Client: Which surface of the target does this nanobody cover?

Consultant: The target is a NIF system FeS cluster assembly NifU C-terminal domain-containing protein from Candidatus Uhrbacteria. The binder covers a largely hydrophobic patch spanning two helices and a cysteine-bearing loop. All structures and outcomes here are computed, not measured.

Client: The target sequence is: MLQEEMLKKIEEALVKIRPLLAQDGGDIELLSFDPGTQMVTVRFLGACQGCPMAQFTLQRIIKTTIQESCPFVTDVILNP

The starting nanobody is: QVQLQESGGGLVQAGGSLRLSCAASGRTDSINVDAWFRQTPGKEREFVAAIWLELNITLYADSVKGRLTISRGNAKNTVSLQMNVLKPDDTAVYYCAASDGLILDLISYWGQGTQVTVSS

A model of the two together, with the target as the first chain:
């Protein structure tokens, strides 16, 4: 699978999450995918930047959602 | 407007079980996450468990993994917390919570709380 195709699949998975984040006044941005480690890096945008639970819960939600359609992804990093 | 009401709290011996329920009323079709929090006197509310039903995701605090289970009833208006192998440290007021977004720090609706007391 080409890297462009992998990025498209990862982006399509994020589309499932964005409407729900919009209810919180937020959004999510795909920053990168490292084909060596197979790790995705994303950034949470919007309200609640200093919220203690957001880092933990969003990382788990995003990882689970991405891995359902992108099993080649090993982990997700939520970059501030 | 959504209203939440907990039930099922009480006194139980260590090692025992309780099942908490949360009944929701009002415009409940906008809820995207249901959660349980707990609070002991003098401490801040502590996350216990959450369920994002549409995403088919559940999360638990490390302190309760394997002992507590969040679930939804057949109707969308009821969320349960099955509590097994209870410890004195689980003693707290348990709050049902809900939001129309994903972020647990931005909870929109809270119940009034139900006391759970675990004696040794």
């Amino acid at each position: 699978m080409l890297q462009e195709e992998m990025l498209k699949k990862i982006e399509e998975a994020l589309v499932k999450i964005r409407p729900l984040l919009a209810q919180d006044g937020g959004d999510i941005e795909l920053l990168s995918f490292d084909p060596g480690t197979q790790m995705v890096t994303v950034r949470f945008l919007g309200a609640c930047q200093g919220c203690p639970m957001a880092q933990f819960t969003l990382q788990r939600i995003i990882k689970t959602t991405i891995q359902e359609s992108c099993p080649f992804v090993t982990d997700v990093i939520l970059n501030p | 407007q959504v209203q939440l009401q907990e039930s099922g709290g009480g006194l139980v011996q260590a090692g025992g079980s309780l099942r908490l329920s949360c009944a929701a009323s009002g415009r409940t079709d906008s809820i995207n996450v249901d959660a349980w929090f707990r609070q002991t006197p003098g401490k801040e509310r502590e996350f216990v468990a959450a369920i994002w039903l549409e995403l088919n995701i559940t999360l638990y605090a490390d302190s309760v993994k394997g002992r507590l289970t969040i679930s939804r009833g057949n109707a969308k208006n009821t969320v349960s917390l099955q509590m097994n192998v209870l410890k004195p440290d689980d003693t707290a007021v348990y709050y049902c919570a809900a939001s129309d977004g994903l972020i647990l720090d931005l909870i929109s609706y809270w119940g009034q709380g139900t006391q759970v007391t675990v004696s040794s």

Numbering runs sequentially along each chain, and each candidate is compared with the template, the best design so far. What about the binder substitutions D105P and L106D, in CDR3?

Consultant: Asp105 rests against target Cys48, Cys51 and Met53 and hydrogen-bonds to the backbone of Met53 and Ala54. Binder Leu106 touches target Asp24 and Cys48. The calculation strongly disfavors the pair, and no reliable pose emerges. Proline cannot supply those side-chain hydrogen bonds, and the new aspartate may repel Asp24.

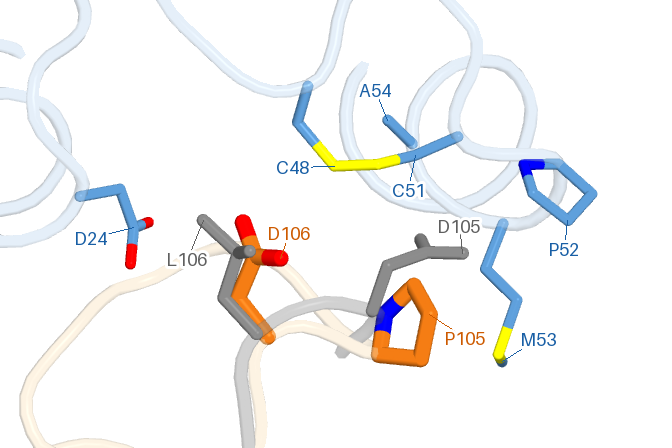
D105P and L106D laid onto the earlier pose near target Asp24, Cys48 and Met53, with old side chains gray, new ones orange and target residues blue. Throughout, dashed lines are the polar contacts of just the one model drawn; the text goes by what most predictions agree on, which may be fewer bonds.

Client: And I57V with L59D, in CDR2?

Consultant: Ile57 contacts target Ile61 and Thr64, while binder Leu59 lies on target Thr57 and Arg60. This candidate is disfavored. Valine keeps both contacts; aspartate forms a salt bridge with Arg60 but leaves Thr57. The charge pair may not repay the lost packing.

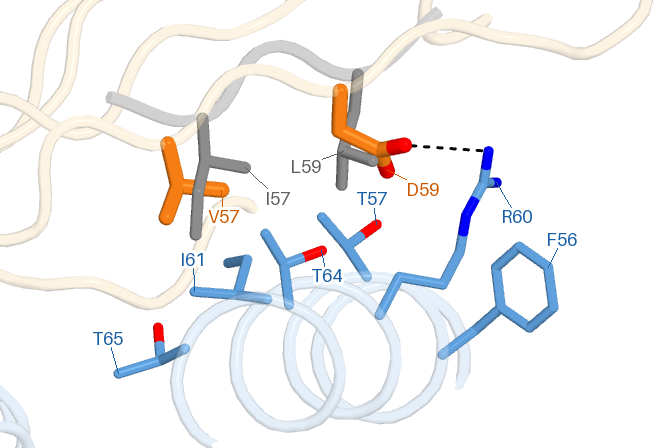
I57V and L59D beside target Thr57, Arg60, Ile61 and Thr64.

Client: How about L59M with L102I?

Consultant: Leu59 covers target Thr57 and Arg60. Leu102, in CDR3, touches target Leu20 and Leu21, and its backbone hydrogen-bonds to Asp24. The calculation favors this pair, which becomes the template. Both new residues keep the same partners, so the contacts don't explain the gain.

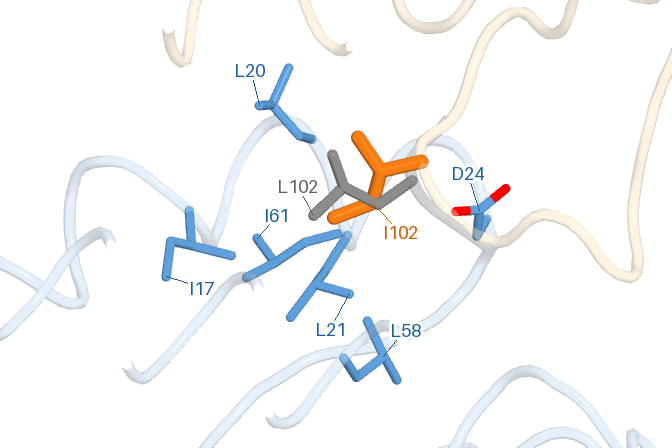
L102I near target Leu20, Leu21 and Asp24.

Client: What happens with D105E and L106R?

Consultant: Asp105 binds the target backbone at Met53 and Ala54, and Leu106 meets target Asp24 and Cys48. The result is strongly disfavored. Glutamate keeps only the hydrogen bond to Ala54, arginine touches only Cys48, and binder Phe37 leaves target Met53. Two longer side chains may fit poorly in this version of the loop.

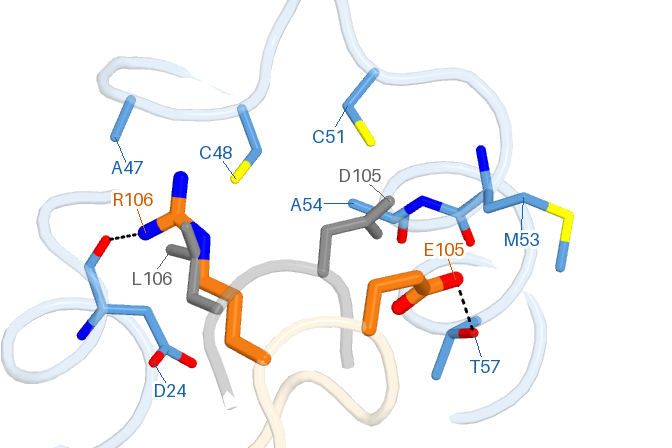
D105E and L106R near target Asp24, Cys48, Met53 and Ala54.

Client: Suppose we combine L55I, I57L, T58Y and L104K?

Consultant: In CDR2, Leu55 touches target Leu20, Ile57 touches target Ile61 and Thr64, and Thr58 grazes target Arg60. CDR3's Leu104 contacts target Met53. Together they are heavily disfavored by the calculation, with no trustworthy pose. Several hydrophobic contacts may be disturbed at once, so no single culprit stands out.

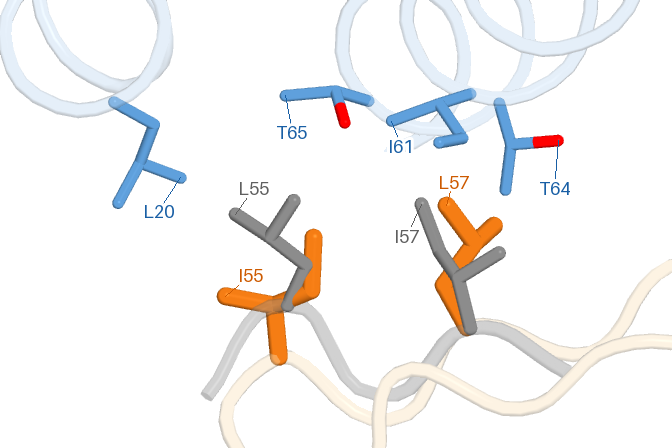
I57L and L55I near target Leu20, Ile61 and Thr64.

Client: What of I57S with D105K?

Consultant: Ile57 sits on target Ile61 and Thr64, and Asp105 accepts hydrogen bonds from target Met53 and Ala54. The calculation strongly disfavors this candidate and cannot place it confidently. Serine offers little hydrophobic surface, and lysine's side chain cannot accept bonds from backbone NH groups; either could be responsible.

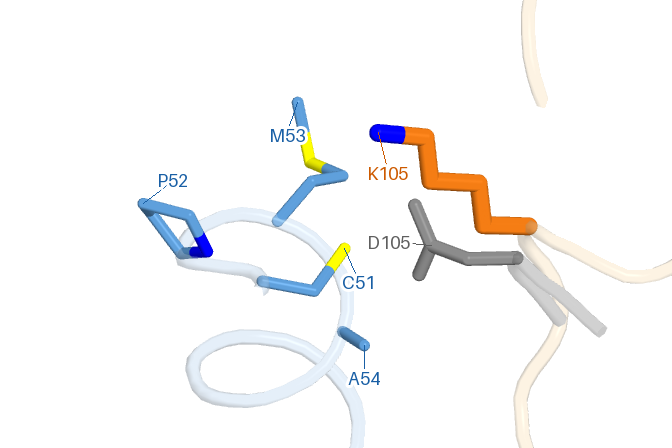
D105K near target Cys51, Met53 and Ala54.

Client: Now V33S, G101S, I103F and L106R?

Consultant: Val33, in CDR1, has no stable contact, and Gly101 brushes target Leu20, Gln23 and Asp24. Ile103 contacts target Asp24, Phe44 and Leu58, with a backbone hydrogen bond to Asp24; Leu106 touches Asp24 and Cys48. This set is favored, and all four carry forward.

Binder Ser33 stays uninvolved, while Ser101 hydrogen-bonds to target Asp24. Phe103 loses the backbone bond but adds target Cys48 and Ala54, plausibly filling the hollow better. Arg106 lies along target Cys48 and Cys51 and bonds to Gln49's backbone. The credit cannot be divided.

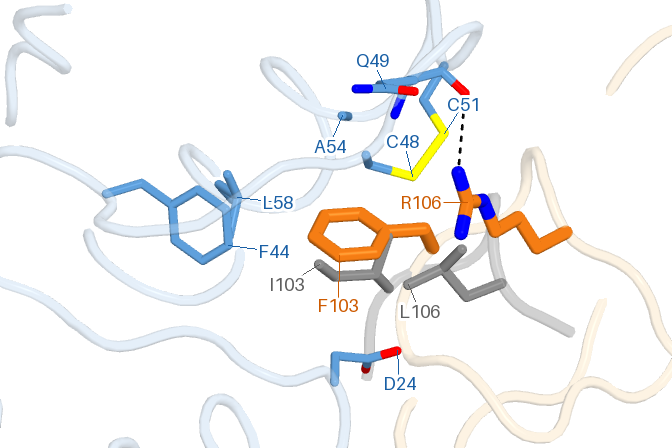
I103F and L106R among target Asp24, Phe44, Cys48, Gln49 and Leu58.

Client: How do L55M and D105W fare?

Consultant: Leu55 now touches target Leu20 and Ile61, and Asp105 still holds the target backbone at Met53 and Ala54. They are sharply disfavored, with no dependable pose. Tryptophan probably crowds the site and lacks the carboxylate's hydrogen bonds, though methionine may contribute.

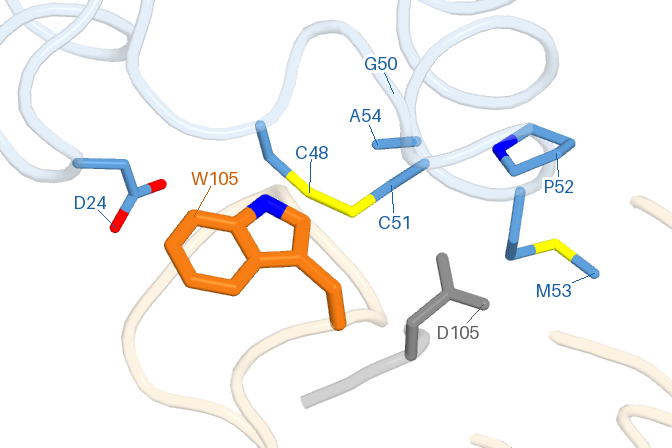
D105W near target Cys48, Cys51, Met53 and Ala54.

Client: And I57G with R106K?

Consultant: Ile57 covers target Ile61 and Thr64; Arg106 meets target Cys48, Gln49 and Cys51. The calculation strongly disfavors the combination, and its placement is uncertain. Glycine removes a packing side chain altogether, and lysine may not reproduce arginine's broad, hydrogen-bonding tip.

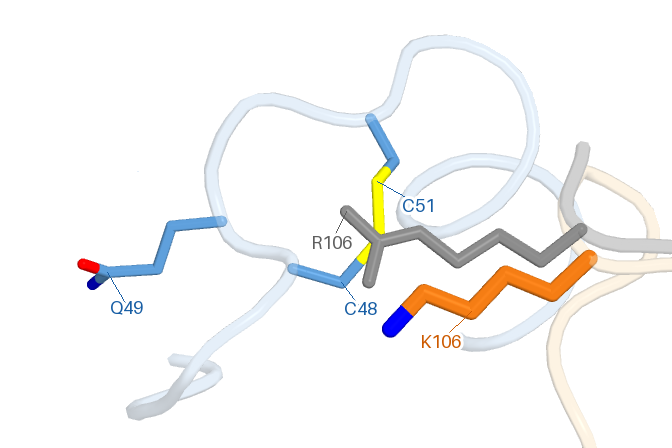
R106K near target Cys48, Gln49 and Cys51.

Client: What about E54R with D105E?

Consultant: Binder Glu54, in CDR2, has no persistent contact. Asp105 touches target Cys51 and Met53 and bonds to the backbone of Met53 and Ala54. This pair is favored by the calculation and joins the template.

Binder Arg54 only skims target Gln23. Glu105 keeps the Met53 bond and adds contact with target Pro52, while the backbones of binder Ser30 and Asp100 gain bonds to Gln23. Glutamate with Arg106 was disfavored earlier, so surrounding residues probably decide whether they fit.

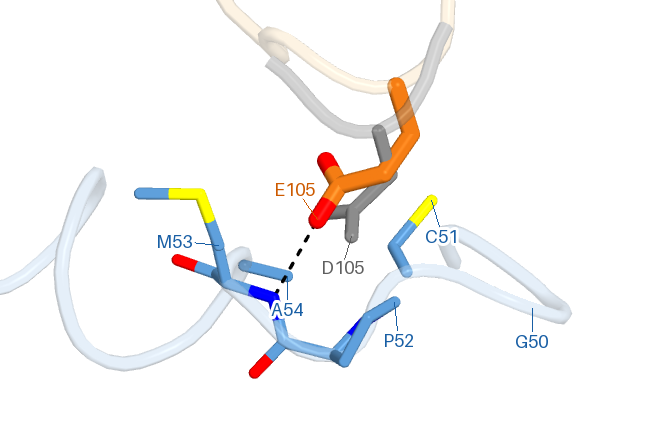
D105E beside target Cys51, Pro52 and Met53.

Client: Consider R54K and I57L.

Consultant: Arg54 grazes target Gln23, and Ile57 contacts target Ile61 and Thr64. The calculation disfavors this one. Lysine finds no steady partner, and leucine trades Thr64 for target Arg60. A side chain branched near the backbone may suit position 57 better.

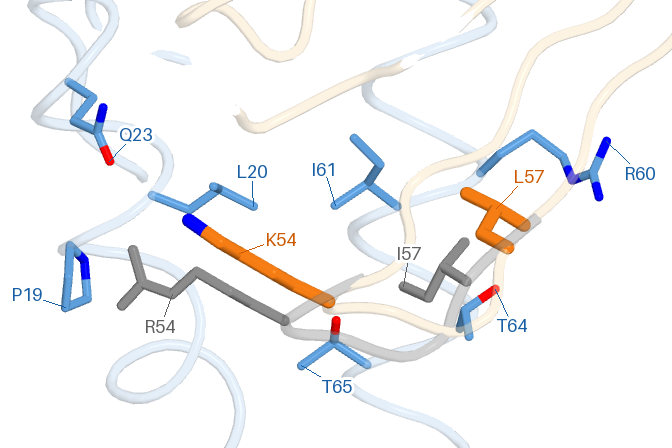
I57L and R54K near target Gln23, Arg60, Ile61 and Thr64.

Client: What do S30N and E105Q do?

Consultant: In CDR1, Ser30's backbone bonds to target Gln23. Glu105 lies on target Cys51, Pro52 and Met53, bonding to Met53's backbone. The candidate is strongly disfavored. Both new residues make only glancing contact, and both bonds vanish. Target Met53 begins a helix, where exposed NH groups likely prefer a carboxylate to a neutral amide.

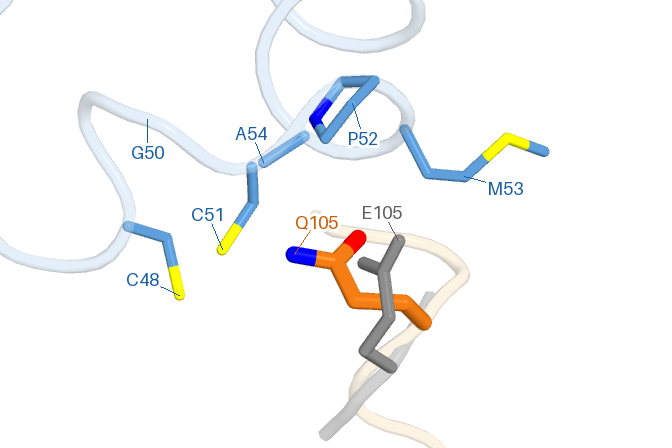
E105Q near target Cys48, Cys51, Met53 and Ala54.

Client: And D100N with E105H?

Consultant: Asp100's backbone bonds to target Gln23, and Glu105 bonds to target Met53. The calculation disfavors these by a wide margin. Asparagine just brushes target Asp24, histidine scarcely reaches target Cys48 and Ala54, and binder Phe47 leaves Met53. Losing the acid at the helix start is a plausible cause, though not isolated.

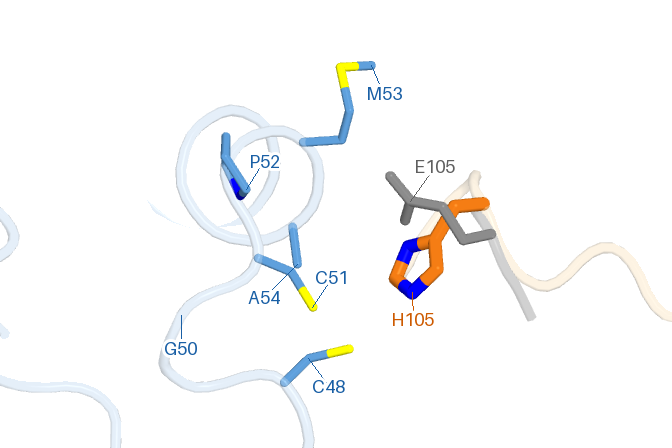
E105H near target Cys48, Met53 and Ala54.

Client: How about M59E with R106K?

Consultant: Met59 covers target Thr57 and Arg60. In this template, Arg106 forms a salt bridge with target Asp24, bonds to Ala47's backbone and touches Cys48. The pair is heavily disfavored. Glutamate pairs with Arg60 but gives up the packing; lysine keeps Asp24 and Cys48 but loses Ala47. Salt bridges alone appear insufficient.

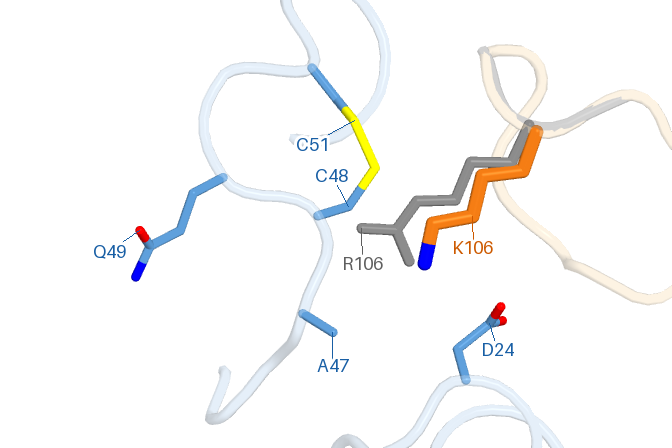
R106K near target Asp24, Ala47 and Cys48.

Client: What if we combine W52V, R54K, D100N and F103M?

Consultant: CDR2's Trp52 rests on target Thr57 and Ile61, Arg54 and Asp100 meet target Gln23, and Phe103 fills the hollow by target Phe44 and Leu58. The calculation disfavors the set. Valine keeps only Ile61, lysine moves to target Leu20, and asparagine loses the Gln23 bond. Methionine stays in the hollow, gaining target Leu21 and a backbone bond to Thr57 but losing Cys48. The aromatic rings may simply fill these spaces better.

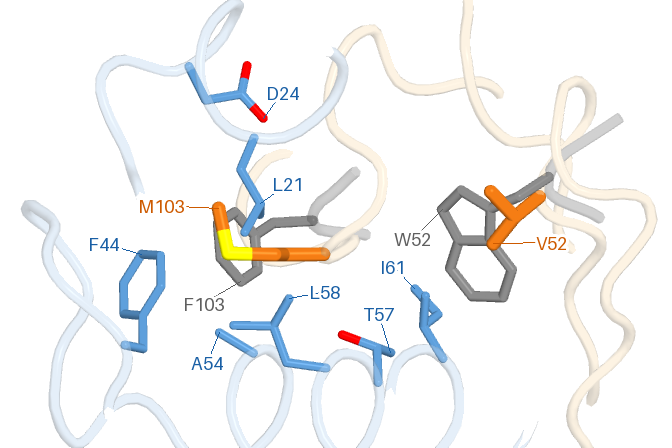
F103M and W52V among target Phe44, Thr57, Leu58 and Ile61.

Client: And W52Q with E105L?

Consultant: Trp52 covers target Thr57 and Ile61, and Glu105 sits at target Cys51, Pro52 and Met53. This candidate is disfavored. The pose shifts: glutamine hardly touches Ile61, while leucine moves to target Asp24, Phe44 and Leu58, its backbone bonding to Gln49's. That new packing apparently fails to replace what is lost.

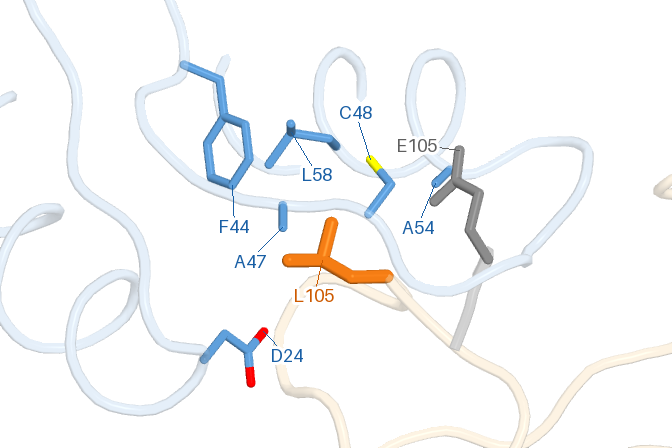
E105L near target Asp24, Phe44 and Leu58, with the old binder laid onto the new pose.

Client: What about N32I with I57V?

Consultant: CDR1's Asn32 touches target Leu20, and Ile57 touches target Ile61 and Thr64. The calculation favors them, making this the template. Ile32 contacts both Leu20 and target Gln23, and valine keeps its predecessor's partners. A nonpolar side chain plausibly suits Leu20 better. Valine's tolerance here also suggests that L59D caused the earlier setback, although the template differed.

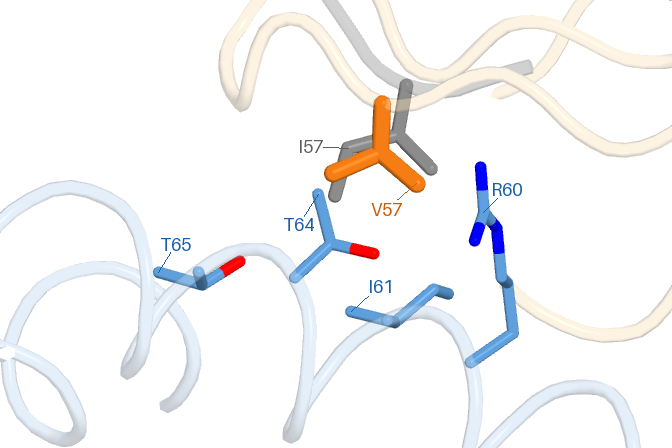
I57V near target Ile61 and Thr64.

Client: Then W52M, V57A, E105V and R106L?

Consultant: Trp52 and Val57 cover the target helix around Ile61, Glu105 bonds to target Met53, and Arg106 engages target Asp24, Ala47 and Cys48. The set is strongly disfavored, with no credible pose. It trims the packing and removes two polar anchors, any of which could matter.

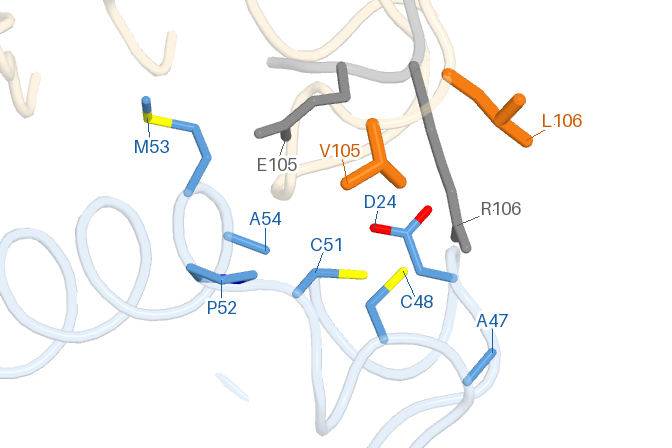
E105V and R106L near target Asp24, Ala47, Cys48 and Met53.

Client: Which design comes out best overall?

Consultant: The template carrying N32I, V33S, E54R, I57V, L59M, G101S, L102I, I103F, D105E and L106R. The calculation strongly favors it over the start, and its predicted interface is confident.

Its sequence is: QVQLQESGGGLVQAGGSLRLSCAASGRTDSIISDAWFRQTPGKEREFVAAIWLRLNVTMYADSVKGRLTISRGNAKNTVSLQMNVLKPDDTAVYYCAASDSIFLERISYWGQGTQVTVSS

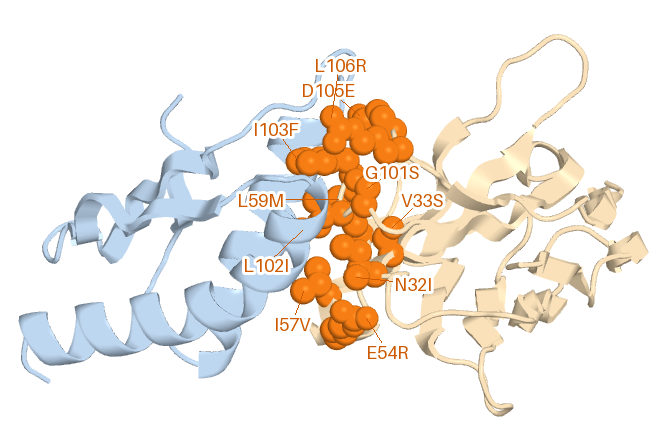
The final complex, with the target pale blue, the binder pale orange and side chains that differ from the start as orange spheres.

Client: So what does this target want from a binder?

Consultant: The predictions favor hydrophobic coverage with well-placed polar anchors, though substitutions came in groups, so individual roles are inferred. In CDR3, they favor phenylalanine at 103 in the hollow by target Phe44 and Leu58, isoleucine at 102 against target Leu21, and an acid at 105 facing target Met53's backbone. Target Asp24 is met by binder Ser101 and Arg106, with arginine's benefit depending on its neighbors.

Elsewhere, they favor binder Ile32 and Leu55 over target Leu20, binder Trp52 and valine or isoleucine at 57 over target Ile61, and binder Met59 across target Thr57 and Arg60. Avoid non-acidic residues at binder position 105, lysine at 106, acids at 59, very small residues at 57 and giving up the tryptophan at 52.